The target, a wheat (Triticum aestivum) glutathione S-transferase: MATAKPILYGAWISSCSHRVRIALNLKGVDYEYKAVNPRTDPDYEKINPIKYIPALVDGDFVLSDSLAIMLYLEDKYPQHPLVPKDIKTKGLDLQIANIVCSSIQPLQGYGVIGLHEGRLSPDESLEVVQRYIDKGFRAIEKLLDGCDSKYCVGDEVHLGDVCLAPQIHAAINRFQIDMTKYPILSRLHDAYMKIPAFQAALPQNQPDAPSAK

The starting design, a 66-residue minibinder: GEMTPKEREAELSRRAMELYAELLRNRARAEASAGDSSEEARARRRRRTRRIARELLYVLSLLYGQ

Predicted starting complex, target first:
């Protein structure tokens, strides 16, 4: 019997799903990708009662939250470590990852929720999203001030990079953020786009994204 | 005709994908012409791209609530 591949439930446009795709690709893990709409797919709740995406299914184990999933993958697949060994470097790297995961992506959601509920116009919603991205990107620029390493906390890719890349991609391509305001993040973006694992994880390269000519 | 919820989700998904593709094309066009166009032309592209970004945000909010 073939061993069950891990299954990633997600959506092509979800930046949180994008993070896990990068991590799986960097580790060379063969996985099954299943696209879902967590709001409307009645079969998804049977698999993942909390209905968040991304979710990883590993045999009979179901795990949500992109950061929790990536830490799980780090222990399960120790090849290509994404967590630094040095305690201070690890702390800084996780701080950067968590600024994205807790202080940018969820907070930009106030704009989207306000739009969905009819409290904000589309233009007002975009401005709210842009404001939270700007605040977080400025914080990260300050934390990395003077940094000339290849990636955010050194010359190897870590969880901070894996979280940053989807946030920067969305900032550029969905939210019209001018990246010239963030020179370190701009340099990091250019470095990420040279890595095949990051290229393959791009939203437009996923099976549930249509061919966009 | 009144669409079913499943048909509406499919239409929203197709629309989101079309809008996203247009944003990627507009980014590529802007990068290709960065040194060759007037500020007025660049400003028109930014306004058009912003309208598409706003519409995508709206369509995704209907589709995912996010």
């Amino acid at each position: 019997m073939a061993t069950a591949k891990p299954i990633l439930y997600g959506a092509w446009i979800s930046s949180c799903s994008h993070r896990v795709r990068i991590a799986l690709n960097l580790k060379g893990v063969d996985y099954e990708y299943k696209a879902v709409n967590p709001r409307t797919d009645p079969d998804y709740e049977k698999i993942n009662p909390i209905k968040y995406i991304p979710a990883l299914v590993d045999g009979d184990f179901v795990l949500s939250d992109s950061l929790a999933i990536m830490l799980y993958l780090e222990d399960k697949y120790p090849q290509h470590p994404l967590v630094p060994k040095d305690i201070k470097t690890k702390g800084l790297d996780l701080q950067i990852a968590n600024i994205v995961c807790s202080s940018i992506q969820p907070l930009q959601g106030y704009g989207v929720i306000g739009l969905h509920e009819g409290r904000l116009s589309p233009d007002e919603s975009l401005e709210v999203v842009q404001r939270y991205i700007d605040k977080g990107f400025r914080a990260i620029e300050k934390l990395l001030d003077g940094c000339d390493s290849k990636y955010c906390v050194g010359d190897e890719v870590h969880l901070g990079d894996v979280c940053l890349a989807p946030q920067i991609h969305a900032a550029i391509n969905r939210f019209q953020i001018d990246m010239t305001k963030y020179p370190i993040l701009s340099r990091l973006h250019d470095a990420y786009m040279k890595i095949p694992a990051f290229q393959a994880a791009l939203p437009q390269n996923q099976p549930d994204a249509p061919s966009a000519k | 005709g009144e669409m079913t919820p499943k048909e509406r989700e499919a239409e929203l998904s197709r629309r989101a994908m079309e809008l996203y593709a247009e944003l990627l094309r507009n980014r590529a066009r802007a990068e290709a012409s960065a040194g060759d166009s007037s500020e007025e032309a660049r400003a028109r592209r930014r306004r058009r791209t912003r309208r598409i970004a706003r519409e995508l945000l709206y369509v995704l909010s209907l589709l995912y609530g996010q």

The binder's first helix lies against target Trp12, the stretch around Asn173, and Pro210. Its second helix passes target Gln176, Leu126, Asp123 and Leu115, ending near Asn37 and Arg39. All structures, and all verdicts on binding, are computed rather than measured. Each candidate is made from the best design so far, the parent, and compared with it.

## Candidate 1

On the first helix, binder Leu23 grazes target Asn173 and Arg174, while binder Arg27 rests on target Ile172. Do Leu23 to Gln and Arg27 to Tyr strengthen the binder's hold?

Result: Yes, predicted binding is far stronger, and this becomes the parent. Gln23 settles against target Asn173, and Tyr27 adds a backbone hydrogen bond to the packing on target Ile172. Neutral polar groups seem to suit this edge, though neither substitution is tested alone.

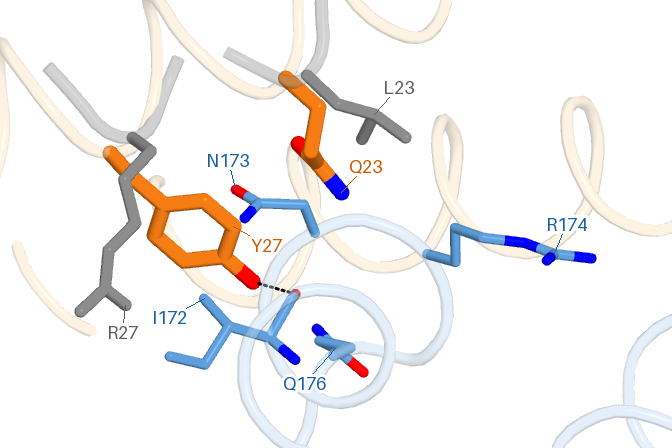
Arg27 to Tyr and Leu23 to Gln, with old side chains gray, new ones orange, and target Ile172, Asn173, Arg174 and Gln176 blue. The close-ups each come from a single predicted structure, whose polar contacts are dashed; the description keeps to bonds found in a majority of the models.

## Candidate 2

Binder Met17 touches target Trp12, Gln204, Ala209 and Pro210; binder Leu57 touches target Leu115, Ser125, Leu126 and Phe175. Ser37, in the binder's loop, has no lasting contact. Do Met17 to Phe, Ser37 to Asp and Leu57 to Met compromise binding?

Result: No, predicted binding about matches the parent, which stays. Phe17 also reaches target Ser211 and Ala212, Met57 trades target Leu115 for Ile113, and Asp37 remains free. Small effects may cancel.

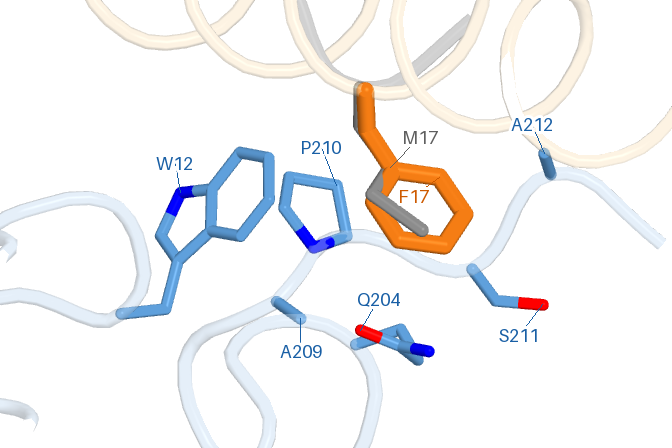
Met17 to Phe beside target Trp12, Gln204 and Ala209 through Ala212.

## Candidate 3

Binder Leu24 lies against target Asn173 and Gln204, and second-helix Ala53 against target Leu126. What consequence do Leu24 to Gln and Ala53 to Val have?

Result: Predicted binding becomes slightly weaker, so the parent stays. Val53 adds contact with target Arg174 and Gln176, but Gln24 leaves target Gln204 and binder Tyr27 loses its hydrogen bond. These losses may outweigh the added packing.

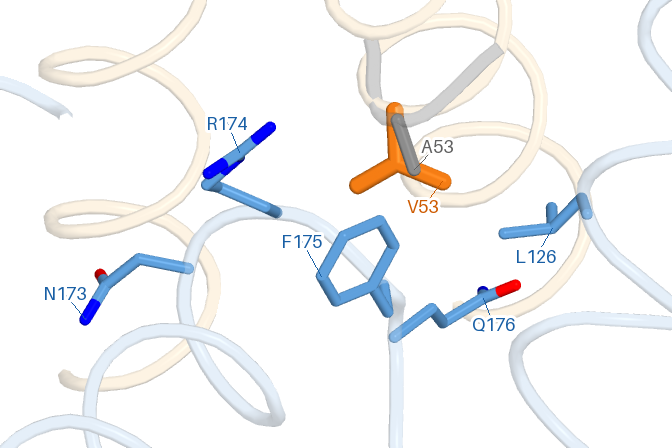
Ala53 to Val beside target Leu126 and Asn173 through Gln176.

## Candidate 4

On the second helix, binder Arg46 shares a backbone hydrogen bond with target Gln176, and binder Ala53 touches target Leu126. Do Arg46 to Ser and Ala53 to Val reduce affinity?

Result: Yes, predicted affinity falls sharply, and the pair is dropped. No reliable bound arrangement emerges, so contacts cannot explain it. Val53 accompanies only a slight loss in candidate 3, casting suspicion on Ser46, perhaps because serine supports helices poorly.

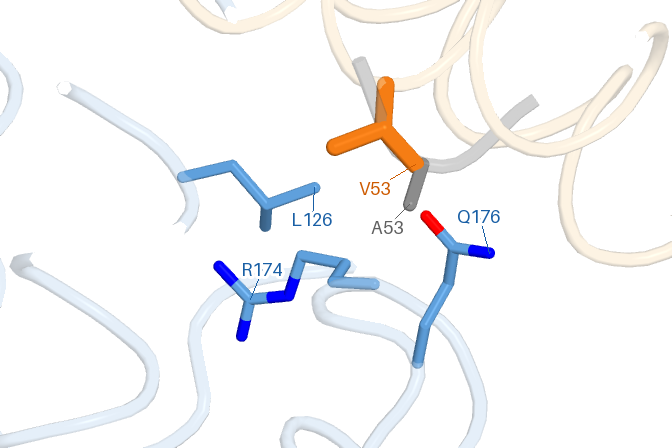
Ala53 to Val with target Leu126, Arg174 and Gln176.

## Candidate 5

Binder Met17 sits by target Trp12 and Pro210, binder Leu24 by target Asn173 and Gln204, and binder Ala53 by target Leu126. Do Met17 to Phe, Leu24 to Gln and Ala53 to Val leave the target bound more firmly?

Result: No, about as firmly in the prediction, and the parent stays. Only Phe17 distinguishes this from the slightly weaker candidate 3, suggesting a small benefit from its ring extending to target Ser211 and Ala212.

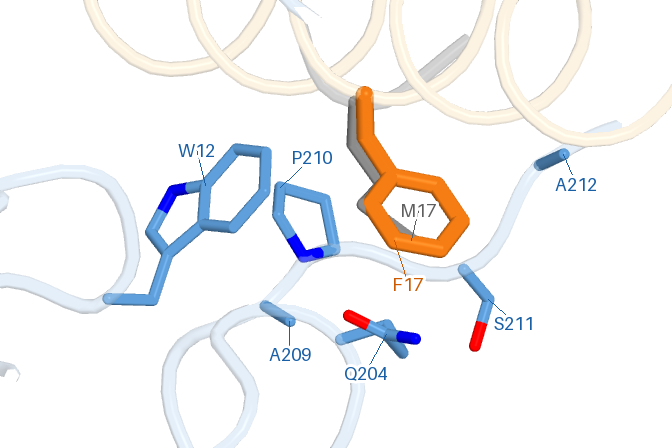
Met17 to Phe among target Trp12, Gln204, Pro210, Ser211 and Ala212.

## Candidate 6

Binder Met17 meets the target's Trp12 and Pro210 patch, first-helix Arg25 has no regular partner, and binder Ala53 meets target Leu126. What is the impact of Met17 to Leu, Arg25 to Tyr and Ala53 to Thr?

Result: Predicted binding strength decreases greatly, and none is kept. The binder cannot be placed with confidence, leaving both the cause and the responsible substitution unknown.

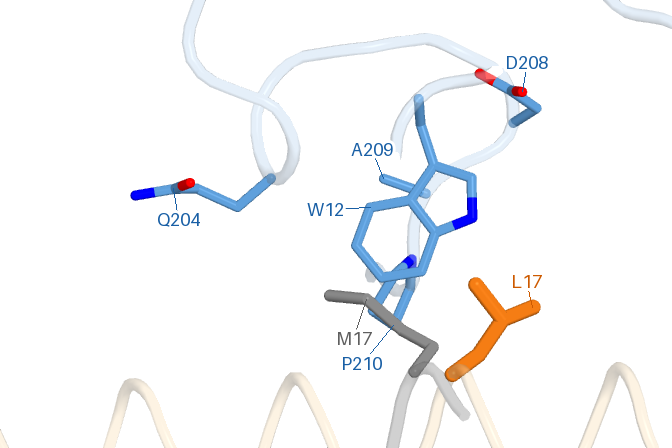
Met17 to Leu near target Trp12, Gln204 and Asp208 through Pro210.

## Candidate 7

Binder Ser13 brushes target Pro210, and binder Arg54 lies against target Pro122 while forming a salt bridge with Asp123. Binder Leu24 touches target Asn173 and Gln204; binder Ala53 touches target Leu126. Do Ser13 to Gln, Leu24 to Gln, Ala53 to Val and Arg54 to Lys strengthen the hold?

Result: Yes, predicted binding strengthens slightly, and all four enter the parent. Gln13 hydrogen-bonds to target Trp12, Lys54 preserves the salt bridge, and binder Tyr20 and Gln23 gain hydrogen bonds to target Gln204 and the Ile172 backbone, respectively. Comparison with candidate 3 points to Gln13, Lys54 or both; glutamine's longer reach plausibly helps.

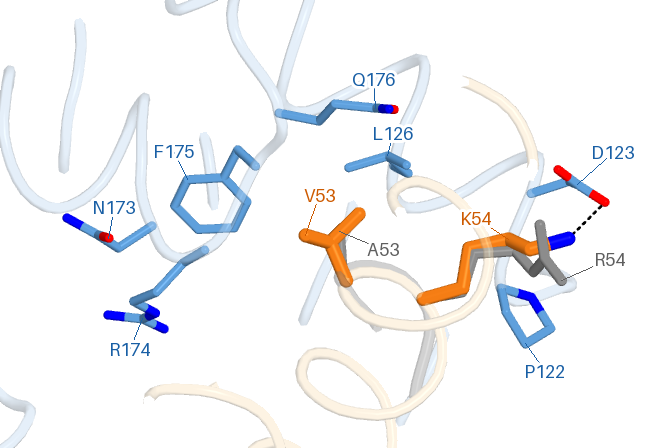
Ala53 to Val and Arg54 to Lys facing target Pro122, Asp123, Leu126 and Asn173 through Gln176.

## Candidate 8

Binder Tyr27 leans on target Ile172, and binder Leu57 nestles among target Leu115, Ser125, Leu126 and Phe175. Do Tyr27 to Leu and Leu57 to Ile compromise binding?

Result: Yes, predicted binding is weaker, and both are discarded. Leu27 still meets target Ile172, but Ile57 loses target Leu115 and Ser125, and binder Ser61 parts from target His116. Isoleucine branches nearer the backbone and may fit less well, although losing Tyr27 could also matter.

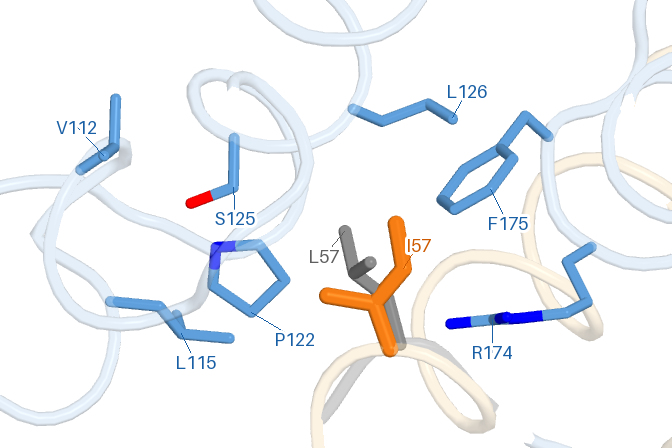
Leu57 to Ile amid target Leu115, Ser125, Leu126 and Phe175.

## Candidate 9

Binder Met17 contacts target Trp12, Gln204 and Pro210. Late in the second helix, Ser61 touches target Leu115 and His116, with a backbone hydrogen bond to the latter, and binder Leu63 makes backbone hydrogen bonds with target Asn37 and Arg39. What follows from Met17 to Phe, Ser61 to Leu and Leu63 to Ile?

Result: Predicted binding becomes much weaker, so the parent stays. Phe17 broadens its contact and Ile63 keeps the backbone bonds, but Leu61 loses the bond to target His116. Hydrogen bonds to target Thr40 and Gln176 also disappear. A shifted fit may contribute, though the contacts hardly explain so large a drop.

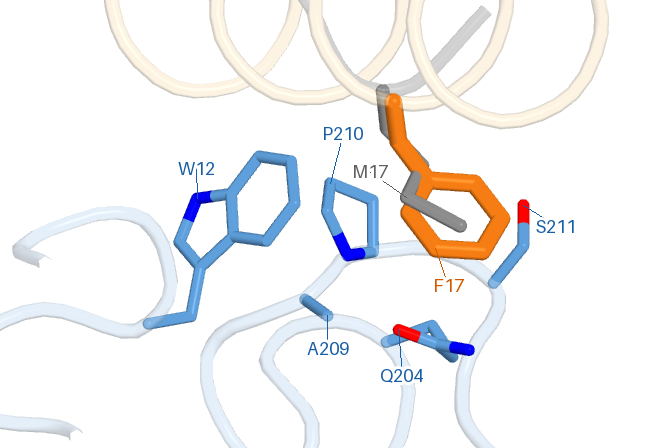
Met17 to Phe alongside target Trp12, Gln204 and Ala209 through Ser211.

## Candidate 10

Binder Gln24 touches target Asn173, binder Lys54 pairs with target Asp123, and binder Leu63 has backbone bonds with target Asn37 and Arg39. Gly65, in the binder's tail, skims the target around Arg39 and His116. Do Gln24 to Asn, Lys54 to Asn, Leu63 to Ser and Gly65 to Met reduce affinity?

Result: Yes, computed affinity drops steeply, and the set is rejected. The modelled placement is too uncertain to interpret. Asparagine and serine might destabilize the helices, but no single cause is established.

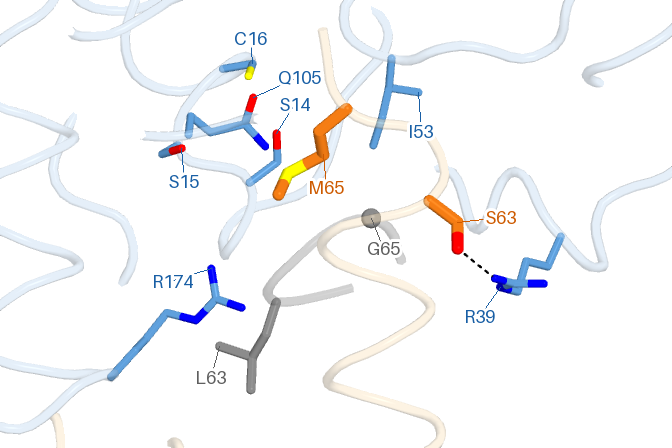
Gly65 to Met and Leu63 to Ser, with the old binder laid onto the new pose, near target Ser14, Cys16, Arg39 and Arg174.

## Candidate 11

Binder Val53 fits against target Leu126, Arg174 and Gln176. Binder Ser61 has its backbone bond with target His116, as does binder Leu63 with target Asn37 and Arg39. Do Val53 to Gly, Ser61 to Tyr and Leu63 to Gln leave the target held more firmly?

Result: No, far less firmly by prediction, and the parent remains. There is no trustworthy complex to inspect. Glycine removes packing surface and loosens helices, while tyrosine adds bulk; either might contribute.

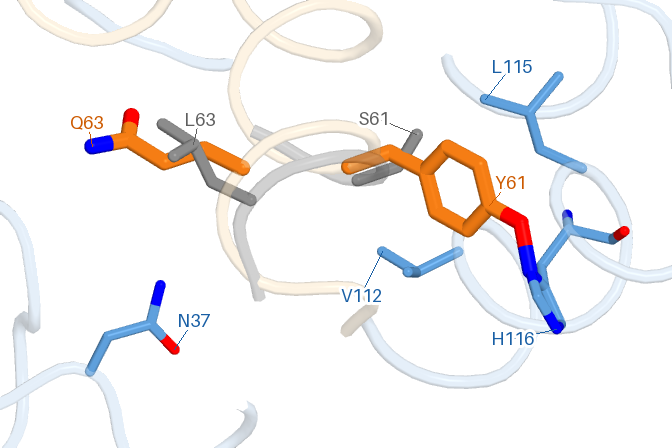
Ser61 to Tyr and Leu63 to Gln with target Asn37, Val112, Leu115 and His116.

## Candidate 12

Binder Met17 lies by target Trp12 and Pro210, and binder Val53 by target Leu126, Arg174 and Gln176. The binder's terminal Gln66 just reaches target Val112 and Ile113. How do Met17 to Phe, Val53 to Gln and Gln66 to Trp affect binding strength?

Result: Predicted strength decreases greatly, and none carries forward. Yet Phe17 spreads further, Gln53 hydrogen-bonds to the target's Asn173 backbone, and Trp66 meets target Ile13, Ser14 and Arg174. Burying a polar amide or relocating the tail may cost more than these contacts return.

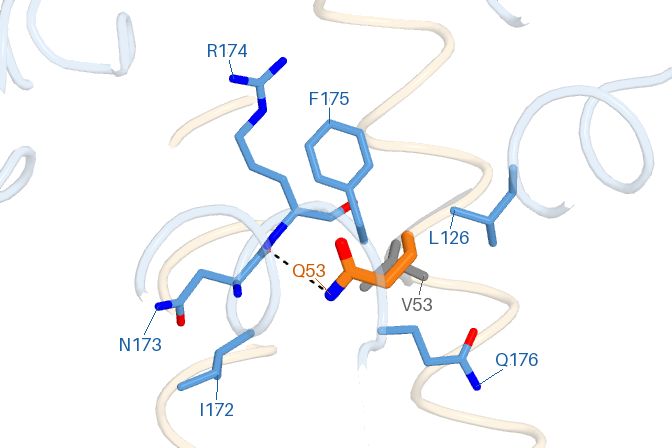
Val53 to Gln beside target Leu126 and Ile172 through Gln176.

## Candidate 13

Binder Met17 touches target Trp12, Gln204 and Pro210, Ala34 in the binder's loop has no stable contact, and binder Leu63 has backbone bonds with target Asn37 and Arg39. Do Met17 to Phe, Ala34 to Arg and Leu63 to Ile strengthen the hold?

Result: Yes, predicted binding is slightly stronger, making this the parent. Phe17 adds target Ala209 and Ser211, Arg34 grazes target Thr180, and Ile63 retains the backbone bonds. Broader aromatic packing is a plausible contributor. Candidate 9 differs only in having Leu61 and Ala34, so its loss traces to one or both.

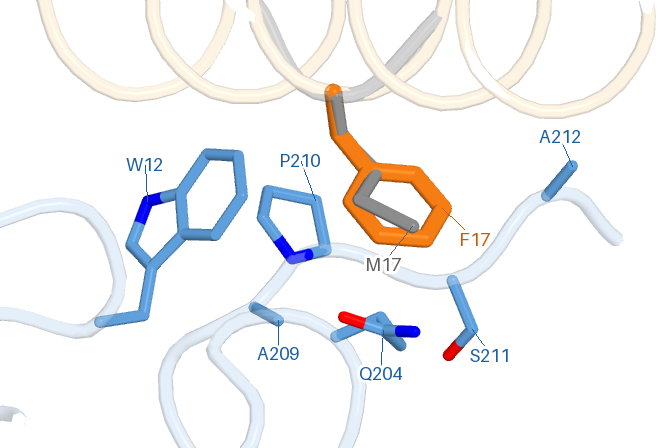
Met17 to Phe against target Trp12, Gln204 and Ala209 through Ala212.

## Candidate 14

Binder Glu18 and Glu31, on the first helix, lack lasting target partners, while binder Ser61 contacts target His116. Do Glu18 to Ala, Glu31 to Arg and Ser61 to Leu compromise binding?

Result: No, predicted binding roughly matches the parent, which is retained. Arg31 forms a salt bridge with target Asp190. Leu61 touches target Leu115 and His116 but gives up the backbone bond. Leucine is therefore tolerated in this setting, possibly because the new charge pair offsets a cost.

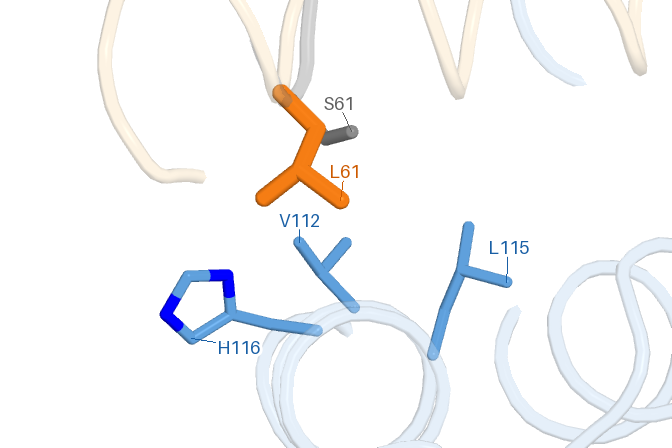
Ser61 to Leu near target Val112, Leu115 and His116.

## Candidate 15

Binder Arg29 has no persistent contact, and binder Arg46 has a backbone bond with target Gln176. Binder Lys54 pairs with target Asp123, and binder Tyr58 touches target Leu115. What consequence do Arg29 to Glu, Arg46 to Asn, Lys54 to Ala and Tyr58 to Arg have?

Result: Essentially none; predicted binding is about unchanged, and the parent stays. Asn46 keeps the backbone bond, Ala54 loses the salt bridge, and Arg58 moves to target Pro122. Binder Arg50 gains hydrogen bonds to target Gln130 and the Asp123 backbone, which may compensate.

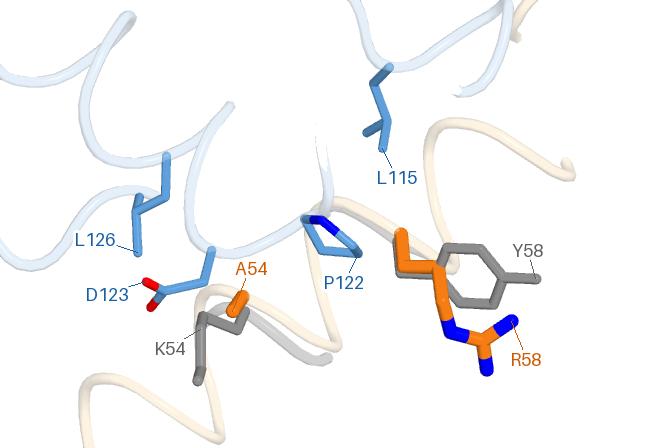
Lys54 to Ala and Tyr58 to Arg beside target Leu115, Pro122, Asp123 and Leu126.

## What the target favors

The best design is candidate 13, predicted to bind far better than the start: GEMTPKEREAELQRRAFELYAEQQRNYARAEASRGDSSEEARARRRRRTRRIVKELLYVLSLIYGQ

It carries Gln23 and Tyr27 from candidate 1; Gln13, Gln24, Val53 and Lys54 from candidate 7; and its own Phe17, Arg34 and Ile63.

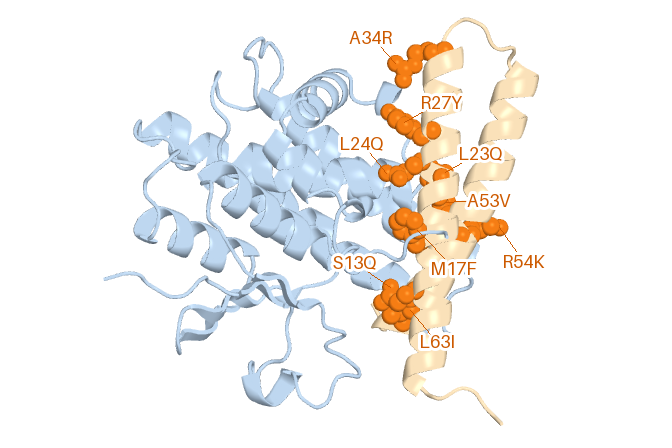
The final complex, with the target pale blue, the binder pale orange and side chains that differ from the start as orange spheres.

On the binder's first helix, the predictions favor aromatic rings interspersed with neutral hydrogen-bonding groups. Gln23 and Tyr27, facing target Ile172 and Asn173, together bring the largest gain. Binder Gln13 and Phe17 engage target Trp12 and belong to smaller gains. Binder Tyr20, never varied, hydrogen-bonds to target His169 and Gln204.

On the second helix, they favor a compact nonpolar residue at 53 and leucine at 57 against target Leu126. Binder Arg50 supplies a positive charge for target Asp123, while the charges at binder positions 46 and 54 are dispensable in at least one combination. Binder positions 61 to 63 make backbone hydrogen bonds with target His116, Arg39 and Asn37, with serine the safest choice at 61 and leucine or isoleucine at 63.

The predictions disfavor combinations that put glycine, threonine or glutamine at binder position 53, serine at 46, polar residues at 63 or bulky ones in the tail, though none of these is tested alone. They favor preserving the fit of both helices over simply adding contacts.